The target is a DUF4429 domain-containing protein from Schumannella, possibly a single domain of it.

Target sequence: MSYTEFTLAGDHQHAMNVVGSTIVGLGFRAQIQPDGEHRFSRGDLQSSVMVGGIAGSRFYVEFDVLFGTDAAGNLTARIQRGSRSLFKGGRLGVGQADDAFEQIVNAVGAATTQAGIYLGATAE

Starting minibinder sequence: GEAVERLIRQQPPAQQEELRYFNSLQNPDASEEEGVEGIRVFLKMSPEKREQEIRFLADAHAVAVARAQ

Backbone model:
């Protein structure tokens, strides 16, 4: 499954806050999951199902963030696509989901760079 | 919802205030089942992890409130 994982220097609380505040600043809200991941979502799932990929600002977007620690003690933040983006808009809906994920990853990368904590990212 | 409140009331009184605060910081659109599971995950955390989680969610919540202005 697609993901981008950031490696972040410094205090873990601060790094987590930079990541979380950036995502919430894009209109998302967080819900903790059974495995400890944070599920961020935005939009209206019902409206997205009804109109397919053309709900505009109501288009449902979901992804998970898993915080961890690497061998060097740096915070890792893995941003992974969620599985509950249910829509029937086909190719248009896929484009909106891809755009939203890119927006989130780019915003987190920019915010962590501006905060001086960005060490790198890996993607798959 | 009623299942979330029931779970919170099962805990020692001192912990209930923290749990209600934690719950208020979760996604308001989450299902009742997700709410219950969130409380269970939070309860398994060490005191240090709970404090870290609350600080994370509170900071994010402040951004959400400011954005709604």
């Amino acid at each position: 499954m697609s993901y981008t994982e950031f490696t972040l220097a410094g205090d873990h609380q601060h790094a987590m806050n930079v990541v979380g505040s950036t995502i919430v600043g894009l209109g998302f809200r967080a819900q903790i999951q059974p495995d400890g991941e944070h599920r961020f979502s935005r939009g209206d799932l019902q409206s997205s199902v009804m109109v397919g990929g053309i709900a505009g600002s109501r288009f449902y977007v979901e992804f998970d963030v898993l915080f961890g620690t690497d061998a060097a003690g740096n915070l890792t933040a893995r941003i992974q696509r969620g599985s509950r983006s249910l829509f029937k808009g086909g190719r248009l809906g896929v484009g909106q989901a891809d755009d939203a994920f890119e927006q989130i990853v780019n915003a987190v990368g920019a915010a962590t760079t501006q905060a001086g904590i960005y060490l790198g990212a890996t993607a798959e | 919802g009623e299942a979330v409140e029931r779970l919170i009331r099962q805990q020692p009184p001192a912990q209930q205030e923290e749990l209600r605060y934690f719950n208020s910081l979760q996604n308001p659109d989450a299902s009742e089942e997700e709410g219950v599971e969130g409380i269970r995950v939070f309860l398994k955390m060490s005191p240090e992890k709970r404090e870290q989680e609350i600080r994370f969610l509170a900071d994010a919540h402040a951004v959400a409130v400011a954005r709604a202005q």

Every structure and binding effect described here is computed, and none has been measured.

## Round 1: Q26H/H61Q

The binder's loop residue Q26 hydrogen-bonds to target Q31 and the backbone of target I32, while H61, on binder helix 4, grazes target R29. Is the predicted effect of Q26H/H61Q on affinity positive, negative, or null?

Result: Strongly negative. No reliable bound structure emerges. Losing the glutamine's hydrogen bonds is a plausible cause, but the two substitutions cannot be judged separately. The starting design remains the incumbent, the best so far.

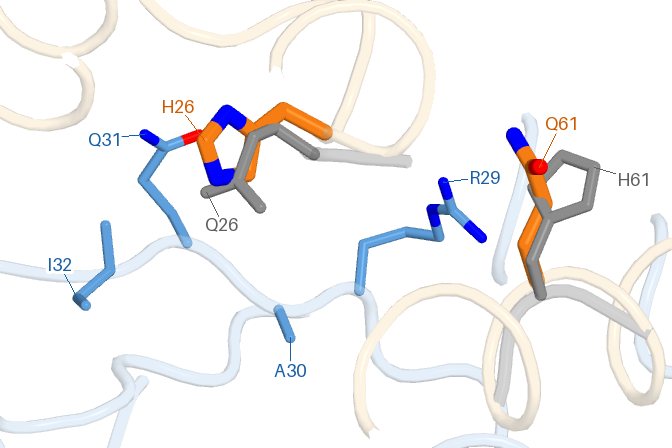
Q26H/H61Q beside target R29, A30, Q31 and I32, with old side chains gray, new ones orange and target residues blue. Only one of the repeated predictions is pictured each time, with dashes for its possible hydrogen bonds; some don't hold up in repeat predictions, and the text doesn't count them.

## Round 2: G38A/V41A

On binder helix 3, G38 only brushes target Q31 and I32, and V41 rests against target I32 and P34. So, G38A/V41A: good idea or bad idea for binding?

Result: Good idea; predicted affinity rises. A38 now meets target I32, and A41 keeps target P34. Binder F22 and L57 also close around I32, and target Q31 trades its hydrogen bond with binder Q26 for one with the backbone of binder N27. Redistributing bulk along the helix may seat I32 more snugly. Both substitutions carry forward.

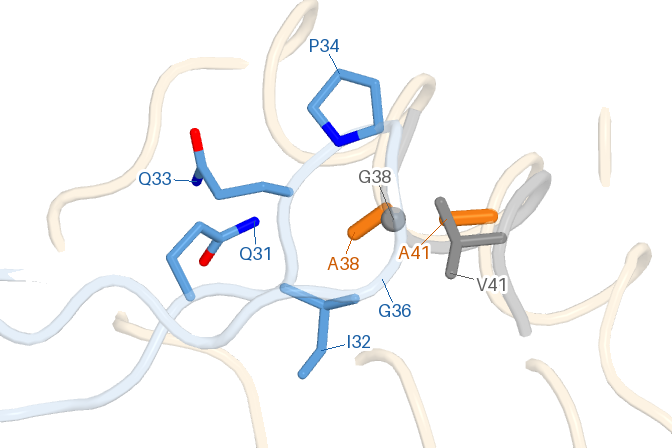
G38A/V41A with target Q31, I32, Q33, P34 and G36.

## Round 3: P28M/F56Y

In the binder's loop, P28 leans on target R29. On helix 4, F56 nestles among target M16, G20, H38 and F67. Is the binder expected to bind better with P28M/F56Y?

Result: No, far worse. The complex cannot be modelled with confidence. Removing proline might loosen the loop, and tyrosine might fit poorly, but this round alone cannot tell those explanations apart.

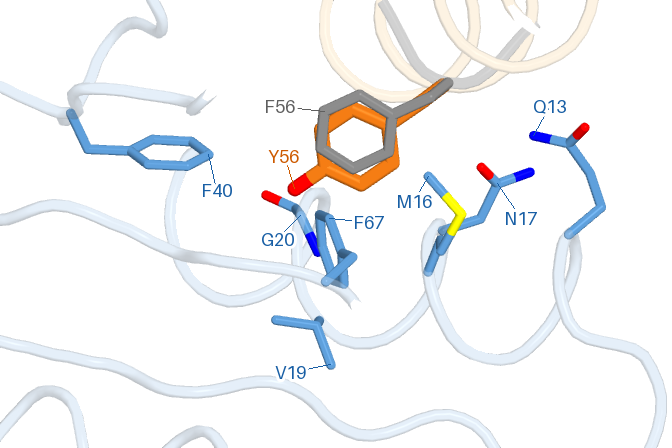
F56Y from this variant, overlaid on the earlier pose near target M16, G20, F40 and F67.

## Round 4: F56Y

Now the only change is a hydroxyl on binder F56, whose ring touches target M16, G20, H38 and F67. Could F56Y alone give the binder a tighter hold?

Result: No, the predicted hold is much looser, again without a dependable pose. The largely nonpolar pocket probably lacks room or a hydrogen-bond partner for the hydroxyl. F56Y is enough to account for the previous loss, which leaves the effect of P28M unknown.

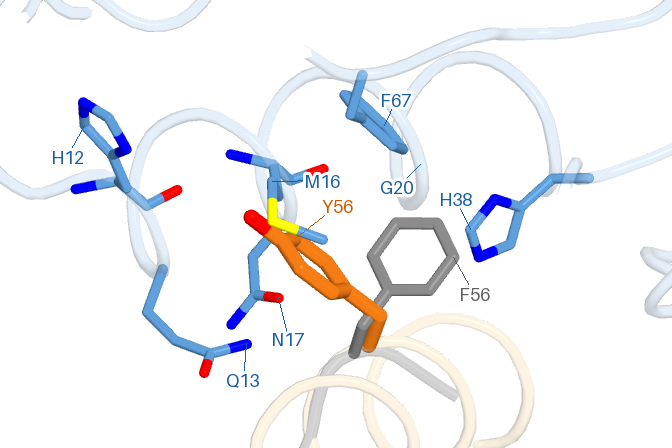
F56Y overlaid on the earlier pose, with target M16, G20, H38 and F67.

## Round 5: N27Y

The binder's loop residue N27 lies along a target strand, hydrogen-bonding to the backbone of target R29 and to target S41. Its own backbone bonds to target A30 and Q31. Which direction does predicted affinity move with N27Y?

Result: Sharply downward. Y27 still touches target R29, but its hydrogen bonds are gone, as is the one from binder Q26 to target I32. The bulky ring probably keeps the loop from lying close to the strand.

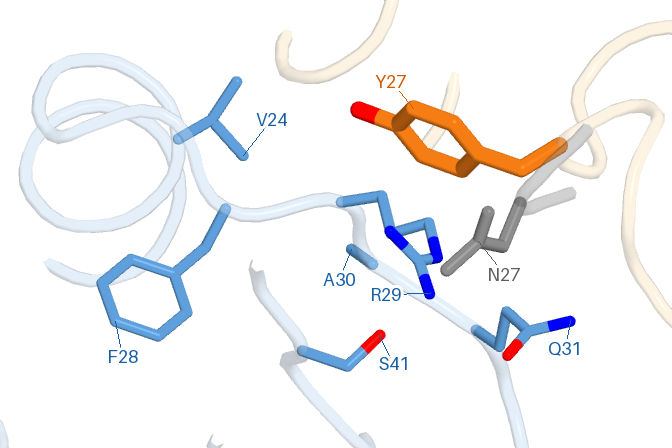
N27Y beside target R29, A30, Q31 and S41.

## Round 6: A41P/Q52V

Binder A41, on helix 3, contacts target P34. Binder Q52, on helix 4, touches target M16 and bonds through its backbone to target Q13. Is the computed effect of A41P/Q52V positive, negative, or null?

Result: Negative, by a wide margin, with no trustworthy complex to inspect. Proline interrupts helical hydrogen bonding, and valine's branched side chain is unfavorable in helices, so either could distort the binder.

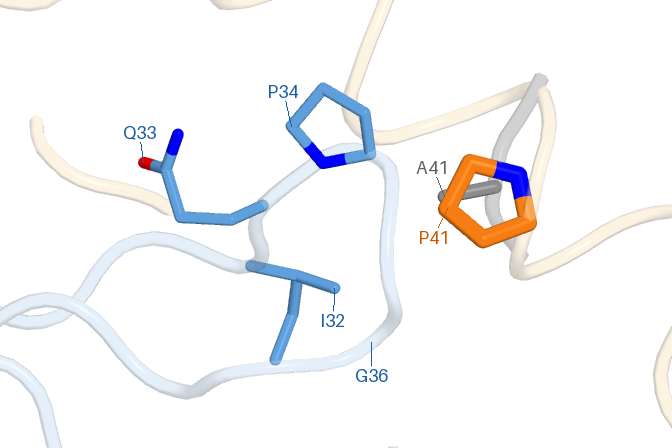
A41P near target I32, Q33, P34 and G36.

## Round 7: F22S

F22 reaches from binder helix 2 to target I32. What about F22S, a good or a bad idea for binding?

Result: Bad idea; predicted binding drops. S22 makes no lasting contact with the target. Binder Q26 gains contacts with target Q31 and I32, while binder E34 loses its backbone bond to Q31. The rearrangement apparently cannot replace the ring's nonpolar cover over I32.

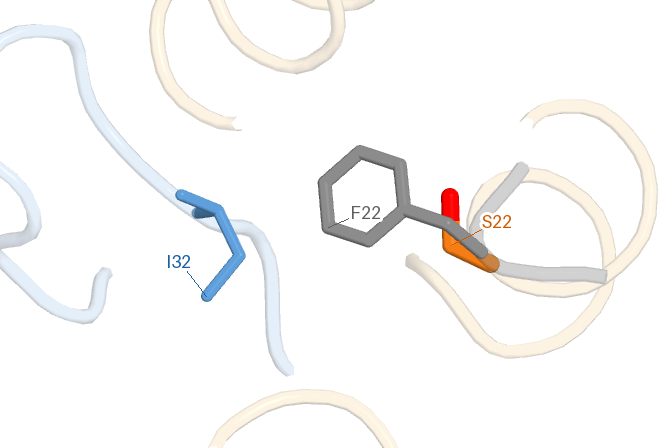
F22S and target I32.

## Round 8: Q26V/R67L

Binder Q26 hydrogen-bonds to the backbone of target I32. Near the end of binder helix 4, R67 lies over target G25 and G27 and bonds to the G25 backbone. Does Q26V/R67L improve modelled binding?

Result: No, it is much worse, and the binder's placement becomes uncertain. Neither new side chain can hydrogen-bond, which may explain the loss, although each one's share is unresolved.

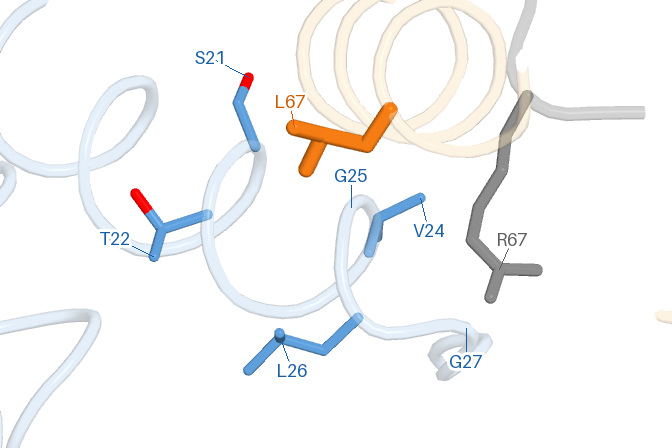
R67L superimposed on the earlier pose, near target V24, G25, L26 and G27.

## Round 9: L57I

L57, on binder helix 4, sits against target I32. Could L57I, which rearranges the same atoms, tighten the hold?

Result: No, a far looser hold is predicted. Without a convincing pose, there are no contacts to explain so large an effect. Isoleucine branches closer to the backbone, and that shape may disturb the close fit around target I32.

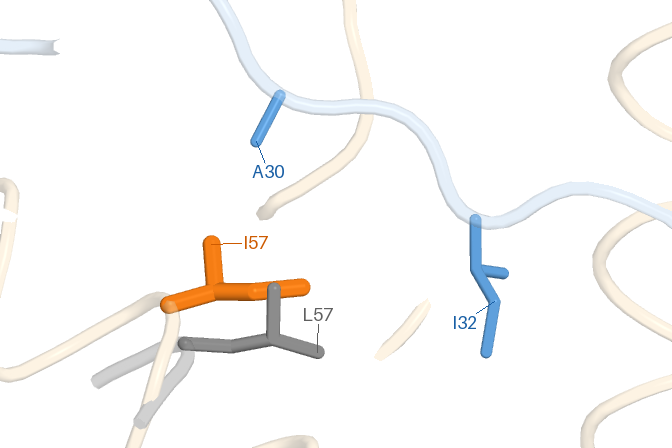
L57I next to target A30 and I32.

## Round 10: A60L

A60, also on binder helix 4, scarcely reaches target V24. Which way does computed affinity move with A60L?

Result: Upward. L60 contacts target G20, V24 and F40, apparently filling a nonpolar hollow that alanine leaves empty. Binder D59 shifts its hydrogen bond from target S21 to N17, and binder Q52 and R55 give up some packing. A60L joins G38A/V41A in the incumbent.

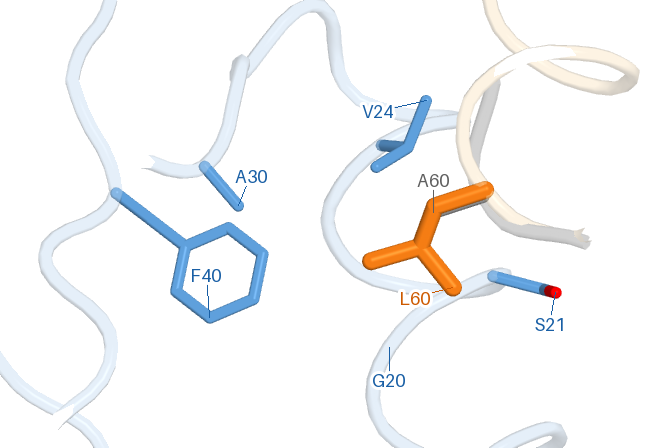
A60L among target G20, S21, V24, A30 and F40.

## Round 11: N27D/K49R

Binder N27 currently touches target R29 and hydrogen-bonds to target A30, Q31 and S41. K49, on binder helix 4, has no consistent target partner. Is the expected effect of N27D/K49R on affinity positive, negative, or null?

Result: Negative. D27 forms a salt bridge with target R29 but loses the asparagine's hydrogen bonds, and R49 merely skims target G36 and H38. The charge pair seems a poor exchange for that network, though R49 could also contribute.

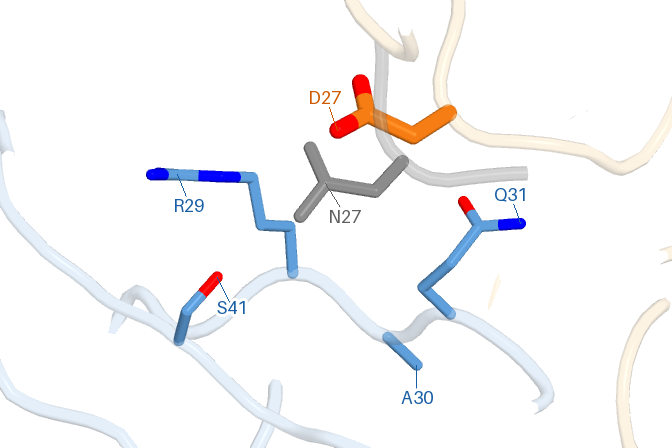
N27D with target R29, A30, Q31 and S41.

## Round 12: S46T

S46 sits in a binder loop, with no persistent contact across the interface. So, S46T: good idea or bad idea?

Result: Neither, really; predicted binding holds about steady. T46 does not engage the target either, so the added methyl probably has little to act on. The incumbent keeps serine.

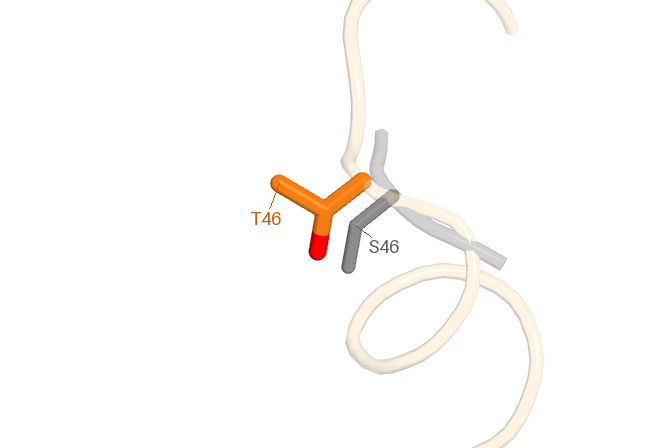
S46T, with no target residue near enough to draw.

## Round 13: A64E

A64, on binder helix 4, rests against the positively charged target R29. Is the binder predicted to bind better with A64E?

Result: No, far worse. E64 touches target V24 and forms no salt bridge with R29, while binder N27 loses its bonds to target A30 and S41. The longer, charged side chain probably disturbs the neighboring loop's fit. An opposite charge nearby helps only if the geometry lets the two pair.

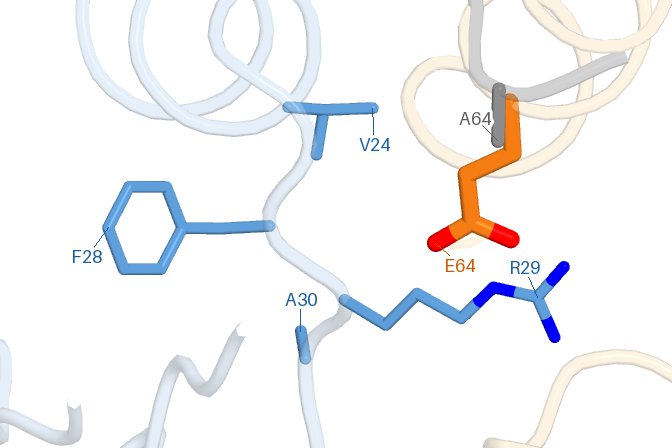
A64E near target V24, F28, R29 and A30.

## Round 14: N27E

Binder N27 touches target R29 and is hydrogen-bonded to target A30, Q31 and S41. Could N27E, with its longer reach and negative charge, give a tighter hold?

Result: No, the modelled hold is much looser. E27 retains only packing against target R29, and binder P28, A30 and E34 lose contacts too. As with tyrosine and aspartate, the hydrogen bonds disappear, suggesting that this site needs asparagine's short, neutral amide.

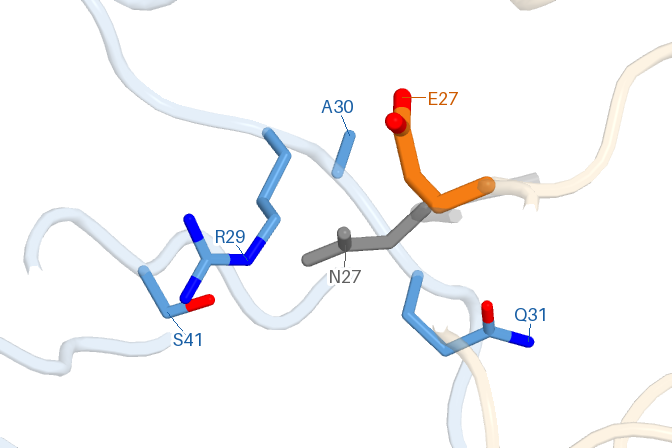
N27E alongside target R29, A30, Q31 and S41.

## Round 15: N27L/L60N

Binder N27 makes its polar contacts with the target's strands, while binder L60 lies against target G20, V24 and F40. Where does predicted affinity go with N27L/L60N?

Result: Steeply downward, and no well-defined complex remains. Leucine cannot supply side-chain hydrogen bonds, and asparagine brings a polar group to a nonpolar patch. Either mismatch, or both, could be responsible.

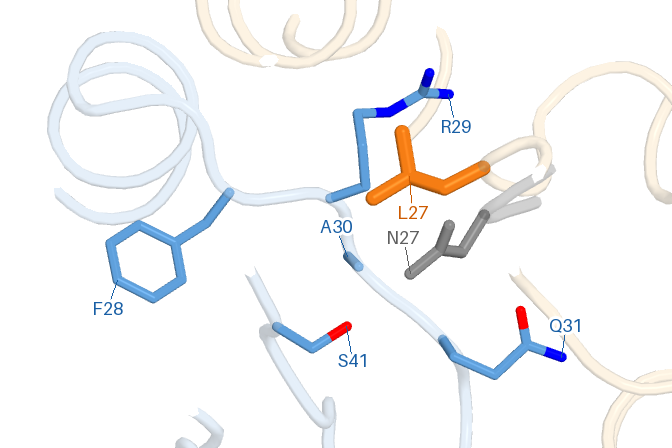
N27L placed on the earlier pose, with target F28, R29, A30, Q31 and S41.

## Round 16: Q26N/L57R

In the incumbent, Q26 only lightly touches the target stretch from R29 to I32, and L57 presses on target I32. Is the modelled effect of Q26N/L57R positive, negative, or null?

Result: Heavily negative. N26 just grazes target Q31. R57 hydrogen-bonds to the backbone of target A30, but binder N27 loses its backbone bonds to target A30 and Q31, and binder F22 leaves I32. Arginine may compete with the loop for the strand, though its effect is not isolated.

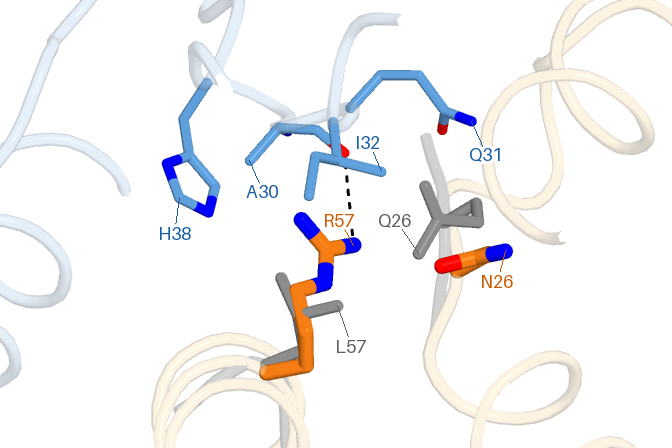
Q26N/L57R with target A30, Q31, I32 and H38.

## Round 17: E53N

E53, on binder helix 4, contacts target I32 and H38 and hydrogen-bonds to the histidine. How about E53N: good or bad for binding?

Result: Neither; computed binding is about the same. N53 keeps the bond to target H38 but loses the packing, while binder Q26 and Q52 gain contacts with target I32 and M16, respectively. A hydrogen-bond partner may suffice here, charged or not. The incumbent retains E53.

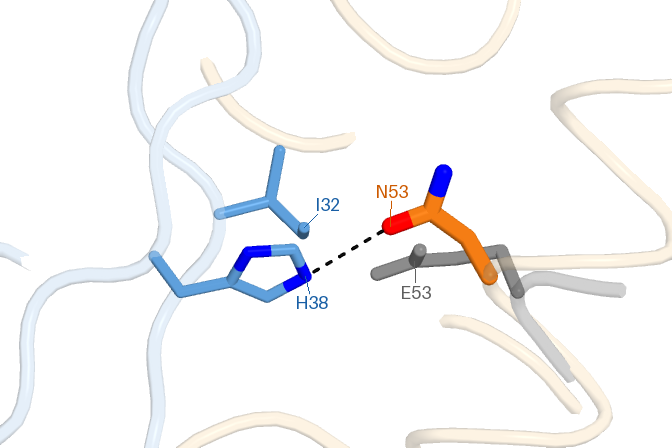
E53N beside target I32 and H38.

## Round 18: G35N/E37A

On binder helix 3, G35 hardly meets target Q31, and E37 lies against target P34. Does the binder bind better with G35N/E37A?

Result: Yes, predicted binding is better. N35 hydrogen-bonds to target Q31, while A37 keeps only a faint contact with P34. The new bond plausibly outweighs the lost packing, but alanine's preference for helices could help too. Both substitutions enter the incumbent.

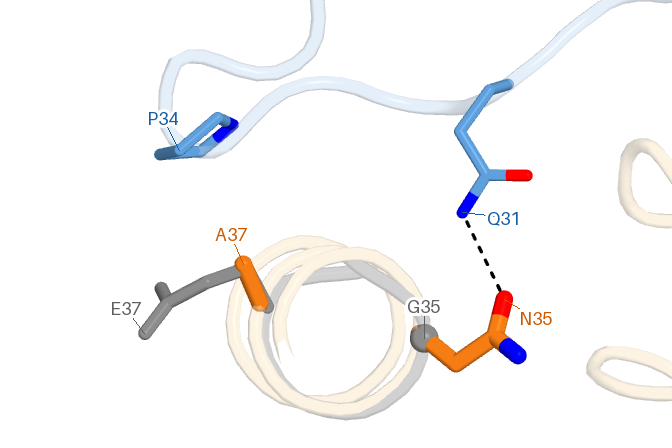
G35N/E37A with target Q31 and P34.

## Round 19: F56Q

Binder F56 is surrounded by target M16, N17, G20, H38 and F67. Could F56Q strengthen the binder's hold?

Result: No, a looser hold is expected. Q56 keeps only the contact with target M16. A flexible, polar side chain probably fills this pocket less well than a flat, nonpolar ring, and the incumbent keeps F56.

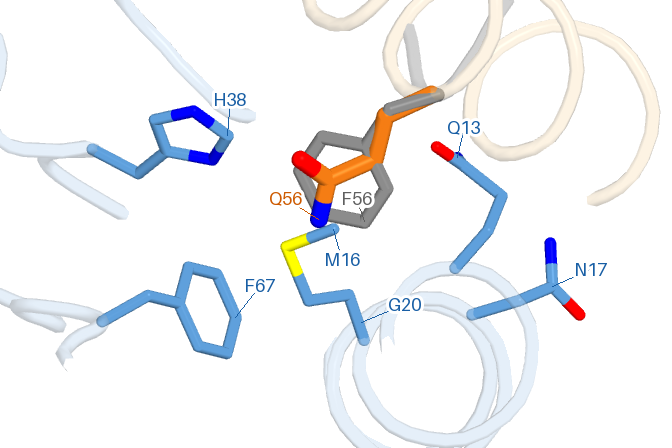
F56Q among target M16, N17, G20, H38 and F67.

## What the target wants

The best design overall comes from round 18. It carries G35N/E37A/G38A/V41A/A60L, has a confidently modelled interface, and is predicted to bind far better than the starting design.

Final sequence: GEAVERLIRQQPPAQQEELRYFNSLQNPDASEEENVAAIRAFLKMSPEKREQEIRFLADLHAVAVARAQ

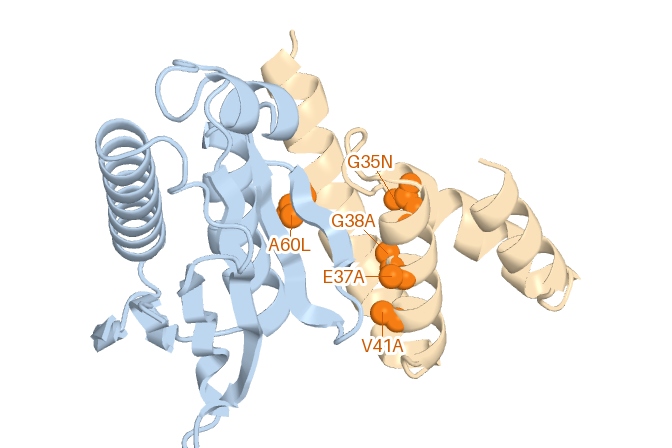
The final complex, with the target pale blue, the binder pale orange and side chains that differ from the start as orange spheres.

Along the target strand from R29 to I32, the predictions favor closely matched hydrogen bonds. Binder N27 is central, and every variant that replaces it fares worse. Binder Q26 and N35 add polar contacts, although their evidence comes only from paired substitutions.

Around target I32, the predictions favor nonpolar side chains of particular shapes: phenylalanine at binder position 22, leucine at 57, and the alanine pair at 38 and 41. Between the target's helix and strands, they favor phenylalanine at binder position 56 and leucine at 60. Binder position 64 does better with small alanine than with glutamate, whereas 46 accepts threonine and 53 accepts asparagine with little change.

The predictions argue against polar groups in the nonpolar pockets and against acids at binder positions 27 and 64, despite the nearby target R29. They also caution against assuming that a similar residue is a safe one, since F56Y and L57I each cause a large loss in computed binding.